Minibinder recognition of a CENP-V/GFA domain-containing protein

Target, a CENP-V/GFA domain-containing protein: MSERNLPMQGGCRCGQVRLKVSAPPLLTMACHCTGCQKMTASAYSLSAAIPSEGFEVTKGEPVIGGLHGVTKHYFCPHCMSWMFTRPEGMDWFVNLRVTMLDDASWFTPFIETWTSEKLAFAETGAMHSYAALPEMQAYEGLVKEYMGRE

Starting binder, 94 residues: GDEEEEELEAAYEAMSPKEKRAYIAAMYLASAQFMQELQKRFKGKSDETLEKINKEYVRAAKKLAIEHIKAGKSGSSYLEAAKEELLKLFEKYQ

A model of the two together, with the target as the first chain:
Amino acid sequence: MSERNLPMQGGCRCGQVRLKVSAPPLLTMACHCTGCQKMTASAYSLSAAIPSEGFEVTKGEPVIGGLHGVTKHYFCPHCMSWMFTRPEGMDWFVNLRVTMLDDASWFTPFIETWTSEKLAFAETGAMHSYAALPEMQAYEGLVKEYMGRE
Amino acid sequence: GDEEEEELEAAYEAMSPKEKRAYIAAMYLASAQFMQELQKRFKGKSDETLEKINKEYVRAAKKLAIEHIKAGKSGSSYLEAAKEELLKLFEKYQ
């Protein structure tokens, strides 16, 4: 993602919750897991890991839904757009659902995860594919490669 | 927080922009590691127990990230040290 796209604005389908992104992502992802399929009613979720210093809810009050242990998924309380995800107590980044941005045309998933659960037709164009999740020793290199590409 | 938390925040704020980006990336990786290990080891534990583990792990991960950045150590060295702390916490709260 080019820094020339910053800052980026976004919001839910109905407009009641708005957000602003002012830092480049650490990594971009498509997740094929069945949980993401159910939460999106689609083939996969699309996300960007955004440093919290560059993420702000600028209007409205998102609500928490879809609890998975310490993972908190945030939604618009009116239109139920799934907007972002944050692990409990981990306040240095968010996983933004990138289609909440007013302009997501810059987005390409750098990695895709849980391809073992993907719908057969679903192709993302991701540079790196994982049947489940990357091994932890690979994650550091992926983040560095992504951030070096812009 | 307490005085230790204030020291950690001050250490972060004193970092260069490059160091701050490395710190945030390290903390992101530590979070991914937590989620993977949680799925392997703590299915069925109470939310209260998971919250305690999460808080203690986050504090340890912050200290390790600062230490590794100051020492010029690799991210894989950081993640191994953080994993060791996480496994101790799973054992403590068994």

The binder's second helix lies across a largely hydrophobic target surface that includes Leu26, Met90, Trp92, Phe93 and the helix bearing Met136, Tyr139 and Glu140. Its third helix meets the target loop around Glu88, and its fourth approaches Glu140. All structures and binding effects described here are computed predictions, not measurements. Each design introduces mutations into the incumbent, the best binder so far, and is compared with it.

1. Arg21Leu with Ser76Thr is expected to reduce affinity. In the incumbent, Arg21 rests against target Met147 and the Ser76 backbone hydrogen-bonds to target Glu140. The variant cannot be placed reliably, so its contacts are unknown. The starting binder stays.

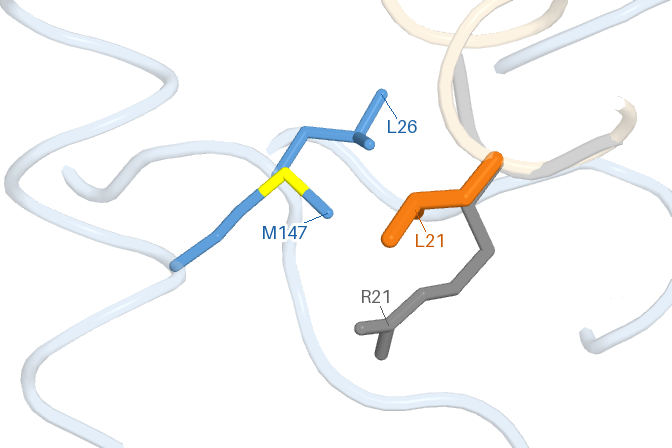
Arg21Leu, overlaid on the earlier pose near target Leu26 and Met147, with the old side chain gray, the new one orange and target residues blue. Each close-up shows one of several predicted models, with close polar atoms joined by dashes; some don't hold up in repeat predictions, and the text doesn't count them.

2. Leu29Arg with Gly75Leu has a strongly negative predicted effect and is discarded. Leu29 lies against target Tyr139 and Glu140, and the Gly75 backbone hydrogen-bonds to Glu140. No dependable pose emerges, but a charge in a nonpolar contact and bulk at a close backbone approach are both plausible liabilities.

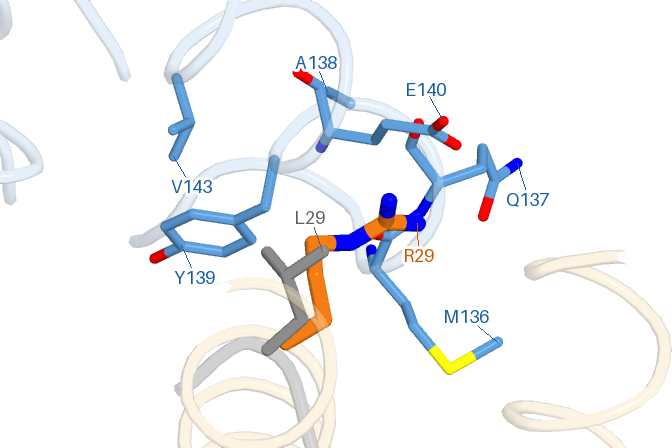
Leu29Arg beside target Met136, Tyr139, Glu140 and Val143.

3. With Tyr28Phe and Gln36Lys, computed binding goes down sharply, and neither is kept. Tyr28 nestles among target Leu26, Leu27, Ala49, Phe93 and Val143, while Gln36 hydrogen-bonds to the backbone of target Pro134. The variant's placement is uncertain, leaving the cause unresolved.

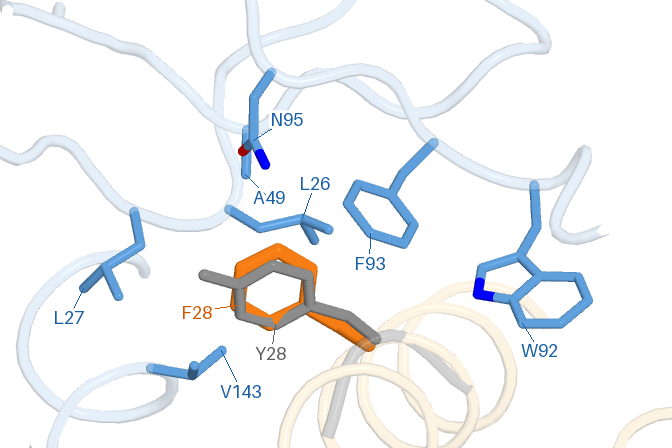
Tyr28Phe, overlaid on the earlier pose among target Leu26, Leu27, Ala49, Phe93 and Val143.

4. Glu5Asp with Val58Ala is expected to enhance affinity, and this design becomes the incumbent. Position 5 has no lasting target contact. Val58 touches target Met90 and Trp92, whereas Ala58 meets Gly89. Elsewhere, binder Gln33 gains a hydrogen bond to the target's Met136 backbone, and binder Gln36 to Tyr139. The smaller side chain may let the helices settle differently, though neither mutation is tested alone.

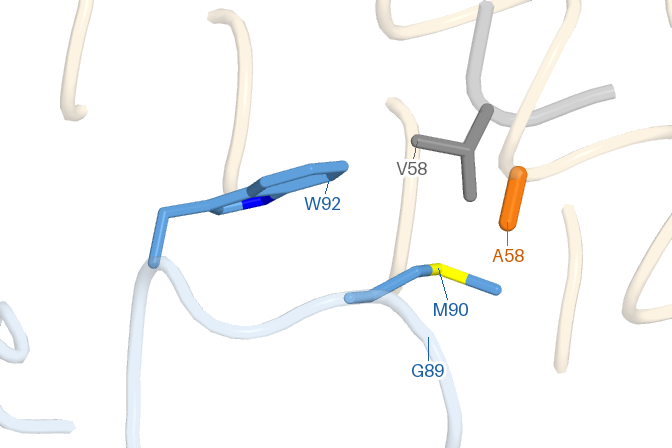
Val58Ala beside target Gly89, Met90 and Trp92.

5. Predicted affinity is lower for Tyr28Phe with Glu37Ser, and the incumbent stands. Phe28 retains most of the tyrosine's neighbours but loses target Leu27, and Ser37 only grazes target Met136, which Glu37 reaches. The new Gln33 and Gln36 hydrogen bonds also disappear. Both designs containing Phe28 fare poorly, suggesting a role for the hydroxyl without isolating it.

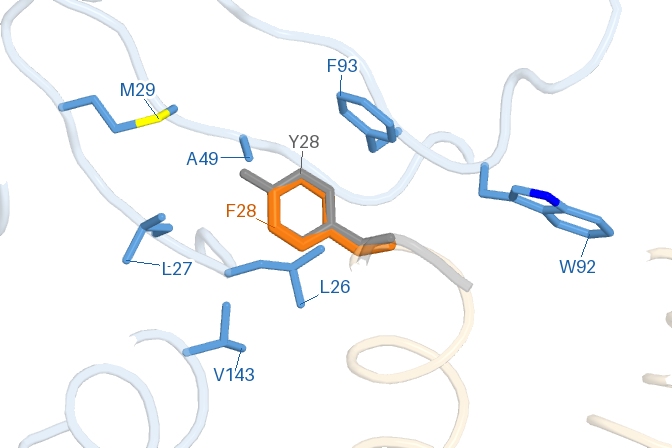
Tyr28Phe among target Leu26, Leu27, Ala49, Phe93 and Val143.

6. Asn54Ile is expected to help, and it is carried forward. Asn54 touches target Val70 and hydrogen-bonds to the Glu88 backbone. Isoleucine gives up that bond but contacts Val70, Gly89 and Met90, while binder Ala58 and Lys62 come against target Trp92. This loop apparently suits a nonpolar neighbour better than an amide, which is costly to strip of water.

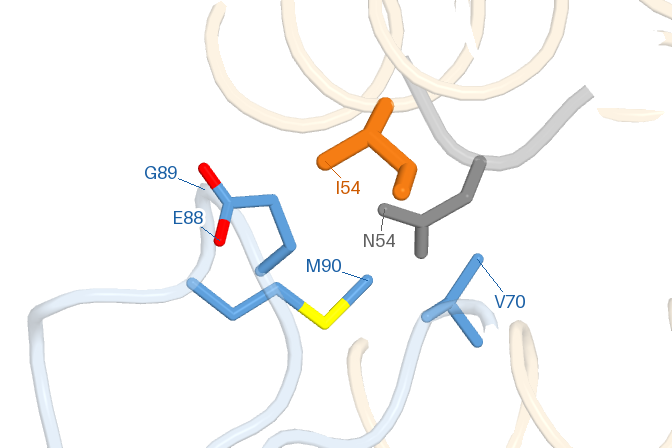
Asn54Ile beside target Val70, Glu88, Gly89 and Met90.

7. For Glu37Leu with Glu51Arg, the predicted effect is positive, and both join the incumbent. Position 37 has no persistent target contact on either side of this change. Glu51 puts a negative charge next to target Glu88, whereas Arg51 forms a salt bridge with it. Turning repulsion into attraction is the likely explanation, although Leu37 could contribute by favouring the helix.

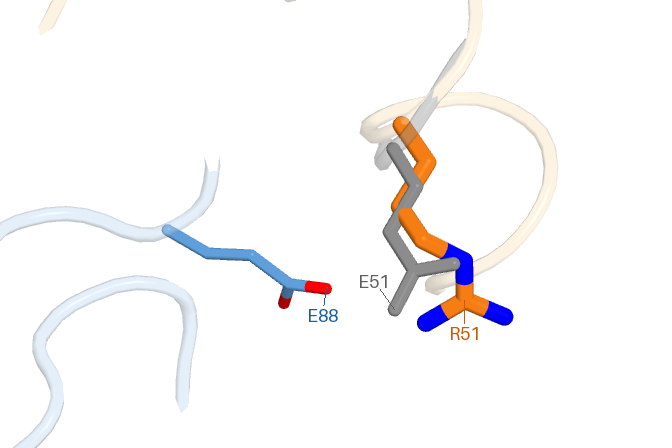
Glu51Arg beside target Glu88.

8. Gln33Phe with Asp47Glu is expected to hurt and is set aside. Phe33 contacts target Met136 as glutamine does, and the longer Glu47 reaches target Gly69. Meanwhile, binder Arg21 loses the hydrogen bonds it makes in the incumbent to the backbone of target Pro24 and Pro25. The local contacts offer no clear explanation.

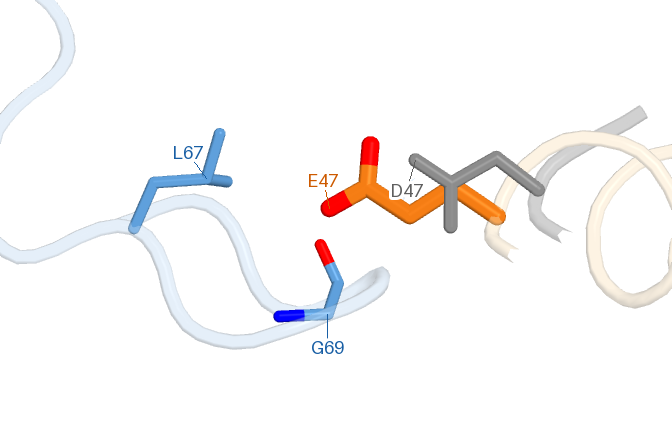
Asp47Glu near target Leu67 and Gly69.

9. Ser76Asp makes computed binding go down, so serine stays. Aspartate forms a salt bridge with target Lys144 but also sits close to the like-charged Glu140, and the backbone hydrogen bonds from binder positions 75 and 76 to that glutamate vanish. The new ion pair probably cannot repay the disruption.

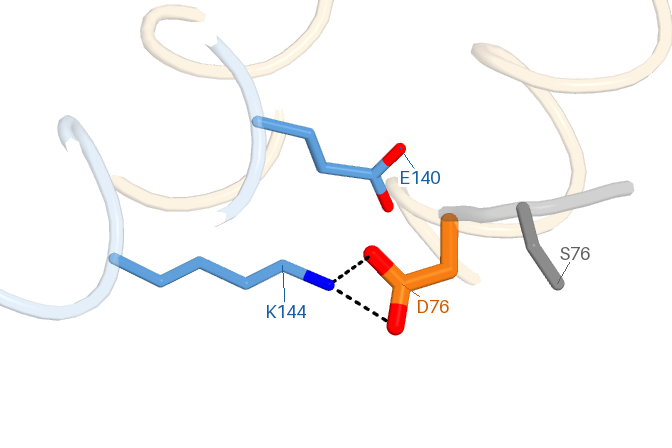
Ser76Asp near target Glu140 and Lys144, with the earlier binder overlaid on the new pose.

10. Ile24Val with Leu79Gly leaves predicted affinity essentially unchanged, and the incumbent remains. Val24 keeps the isoleucine's contacts with target Leu26 and Pro51 and adds Trp92. Leu79 only brushes the target, whereas the Gly79 backbone hydrogen-bonds to target Glu140 as the bond from binder Gly75 is lost. One backbone partner may substitute for another.

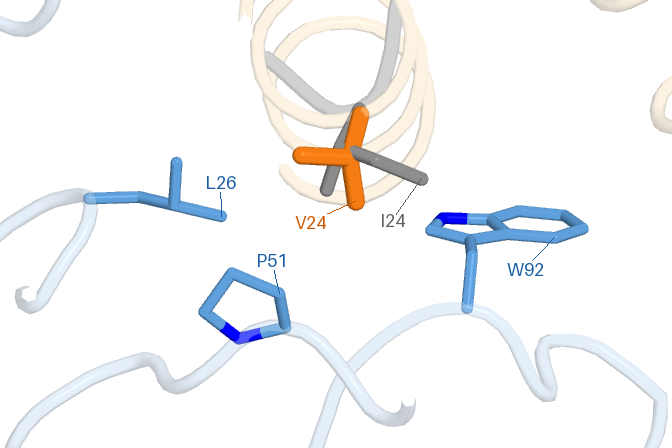
Ile24Val beside target Leu26, Pro51 and Trp92.

11. The predicted effect of Ala32Ile is neutral, and it is not adopted. Alanine touches target Met136, and isoleucine extends to Tyr139 as well, but binder Arg21 loses its hydrogen bonds to the target backbone. There seems to be room for a larger hydrophobic group, without net benefit.

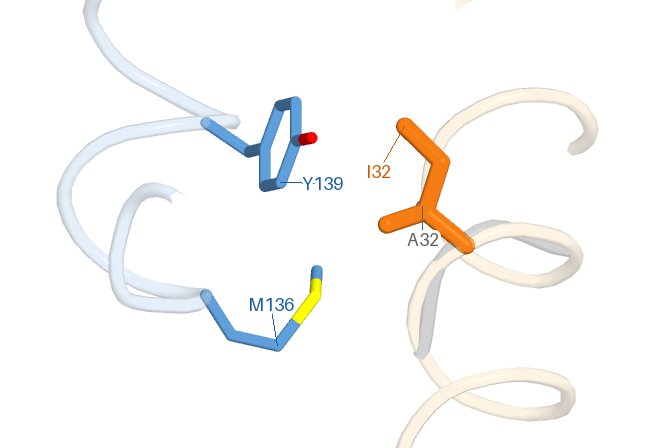
Ala32Ile beside target Met136 and Tyr139.

12. Gly75Tyr with Leu79Lys is expected to reduce affinity greatly, and both are dropped. Tyr75 lies against target Glu140 and Lys144 but lacks the glycine's backbone hydrogen bond to Glu140. Lys79, like leucine, makes only glancing contact. A bulky ring may obstruct the backbone's close approach, though the lysine could share responsibility.

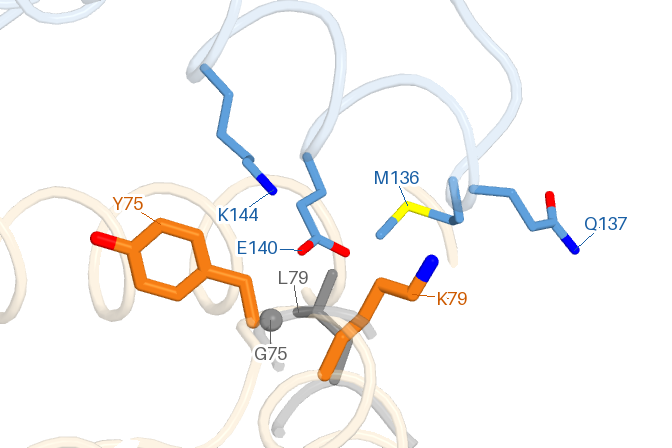
Gly75Tyr and Leu79Lys near target Met136, Gln137, Glu140 and Lys144.

13. With Ser16Pro, predicted affinity is lower, so the incumbent holds. Neither residue at this loop position maintains contact with the target, yet binder Tyr12 loses its hydrogen bond to target Glu53, and binder Ala25 leaves target Met147. Proline restricts the backbone and may indirectly shift the flanking helices.

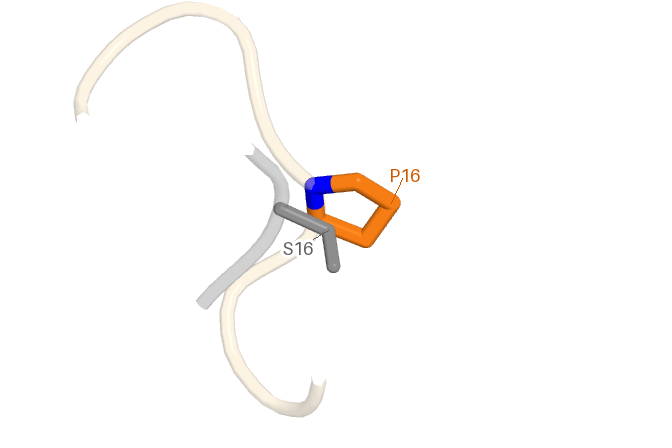
Ser16Pro, with no target residue close enough to be drawn.

14. Leu29His with Ser76Arg is expected to hurt considerably and goes no further. His29 hydrogen-bonds to the backbone of target Met136 and keeps Tyr139 and Glu140, but loses the leucine's contact with Val143. Arg76 merely skims target Glu140, without the serine's backbone bond. Added polarity at 29 or bulk at 76 could be responsible, and opposite charge produces no salt bridge here.

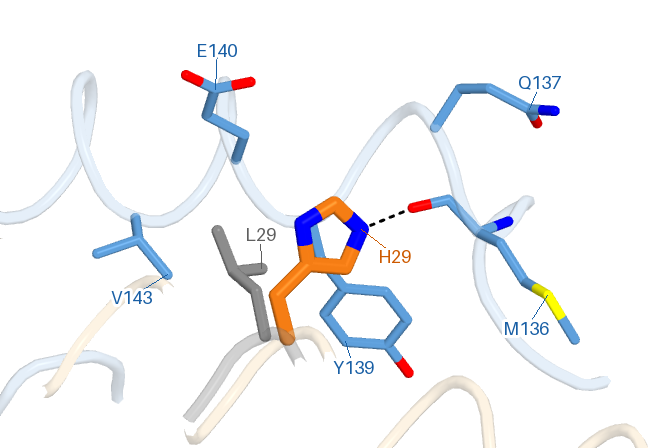
Leu29His beside target Met136, Tyr139, Glu140 and Val143.

15. The predicted effect of Gln33Phe with Gly75Ala is negative, and neither is retained. Phe33 again stays against target Met136. Ala75 has no stable target contact, and the backbone bonds to target Glu140 from both 75 and 76 are lost. Even a methyl group may disturb this site, although Phe33 also appears in design 8 and may carry its own cost.

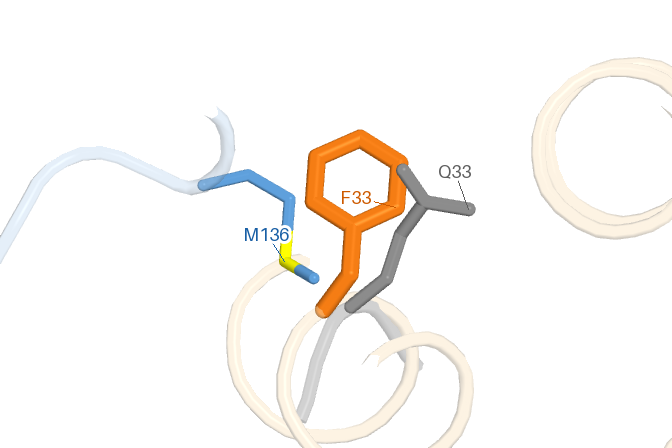
Gln33Phe beside target Met136.

16. Computed binding goes down steeply with Phe34Tyr and Lys62Ile, leaving the incumbent in place. Tyr34 preserves the phenylalanine's contact with target Met90, but Ile62 no longer reaches target Trp92, and binder Arg21 loses its hydrogen bonds to the target backbone. Lysine's long chain may cover the indole better, or the added hydroxyl may suit its nonpolar surroundings poorly.

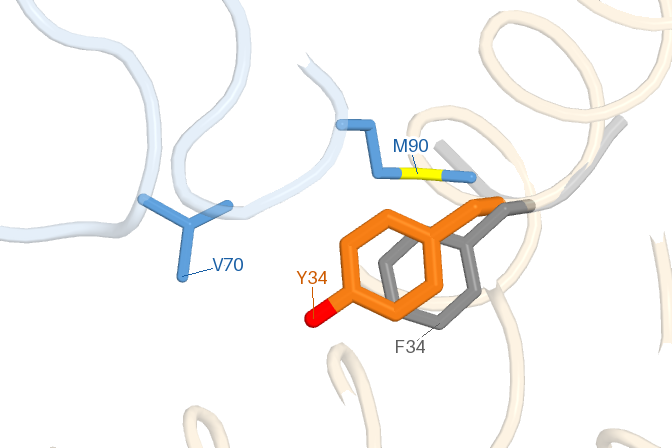
Phe34Tyr beside target Val70 and Met90.

17. Phe34Met is expected to reduce affinity, so phenylalanine stays. Methionine still touches target Met90, but binder Ile54 loses its contact with that residue, and binder Arg21 its bond to the target's Pro25 backbone. A rigid, wholly nonpolar ring may organize this patch better than a flexible chain.

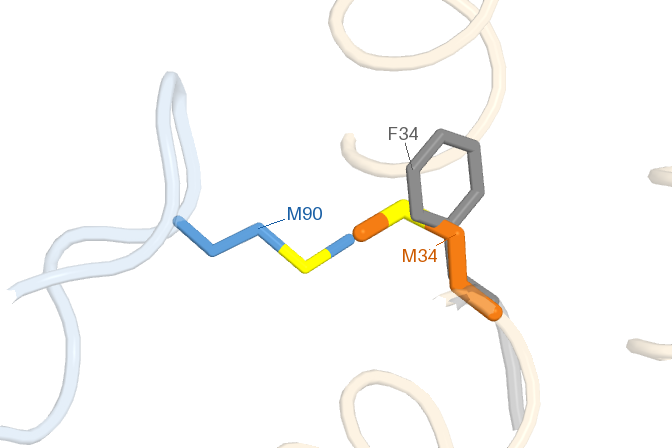
Phe34Met beside target Met90.

18. For Ala32Leu with Ile54Ala, computed binding is about level, and the incumbent is kept. Leu32 adds target Tyr139 to the alanine's Met136 contact. Ala54 loses target Met90 and only brushes the loop, while binder Tyr57 gains contact with Met90. These changes may offset each other, or the benefit in design 6 may owe more to removing asparagine than to adding bulk.

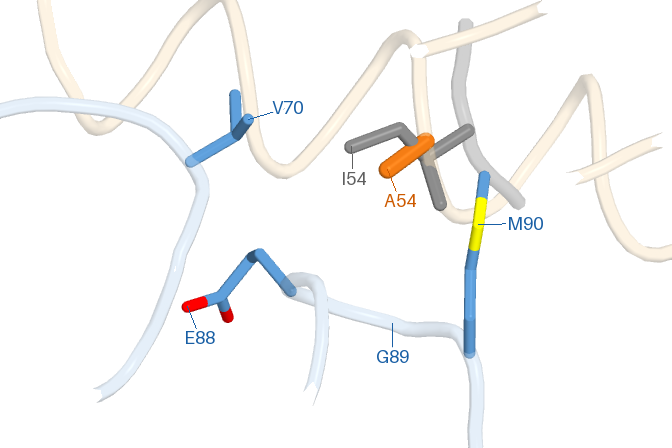
Ile54Ala near target Val70, Glu88, Gly89 and Met90.

The best binder overall is design 7, carrying Glu5Asp, Glu37Leu, Glu51Arg, Asn54Ile and Val58Ala. Its predicted affinity is much higher than the starting binder's, and its interface is modelled with confidence.

Final binder: GDEEDEELEAAYEAMSPKEKRAYIAAMYLASAQFMQLLQKRFKGKSDETLRKIIKEYARAAKKLAIEHIKAGKSGSSYLEAAKEELLKLFEKYQ

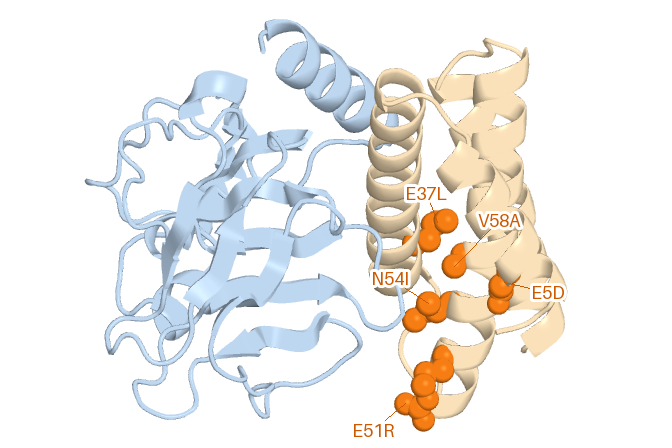
The final complex, with the target pale blue, the binder pale orange and side chains that differ from the start as orange spheres.

The predictions favour a largely hydrophobic second helix as the binder's core contact: Tyr28 in the target's Leu26 and Phe93 pocket, Leu29 against target Tyr139 and Val143, and Phe34 on target Met90. Binder Met27 and Ser31 hydrogen-bond to target Trp92, and binder Gln36 to the Pro134 backbone. Positions 24 and 32 appear to tolerate other aliphatic side chains.

Along the third helix, the predictions favour a positive charge at 51 facing target Glu88, a nonpolar residue at 54 and, less certainly, a small one at 58 and lysine at 62 beside target Trp92. At target Glu140 they favour backbone hydrogen bonds, supplied by the binder's small Gly75 and Ser76.

They disfavour aspartate at 76, methionine at 34 and proline at 16. On the weaker evidence of paired mutations, they also argue against larger residues at 75 or 76, polar ones at 29, phenylalanine at 28 or 33, and an acid facing target Glu88.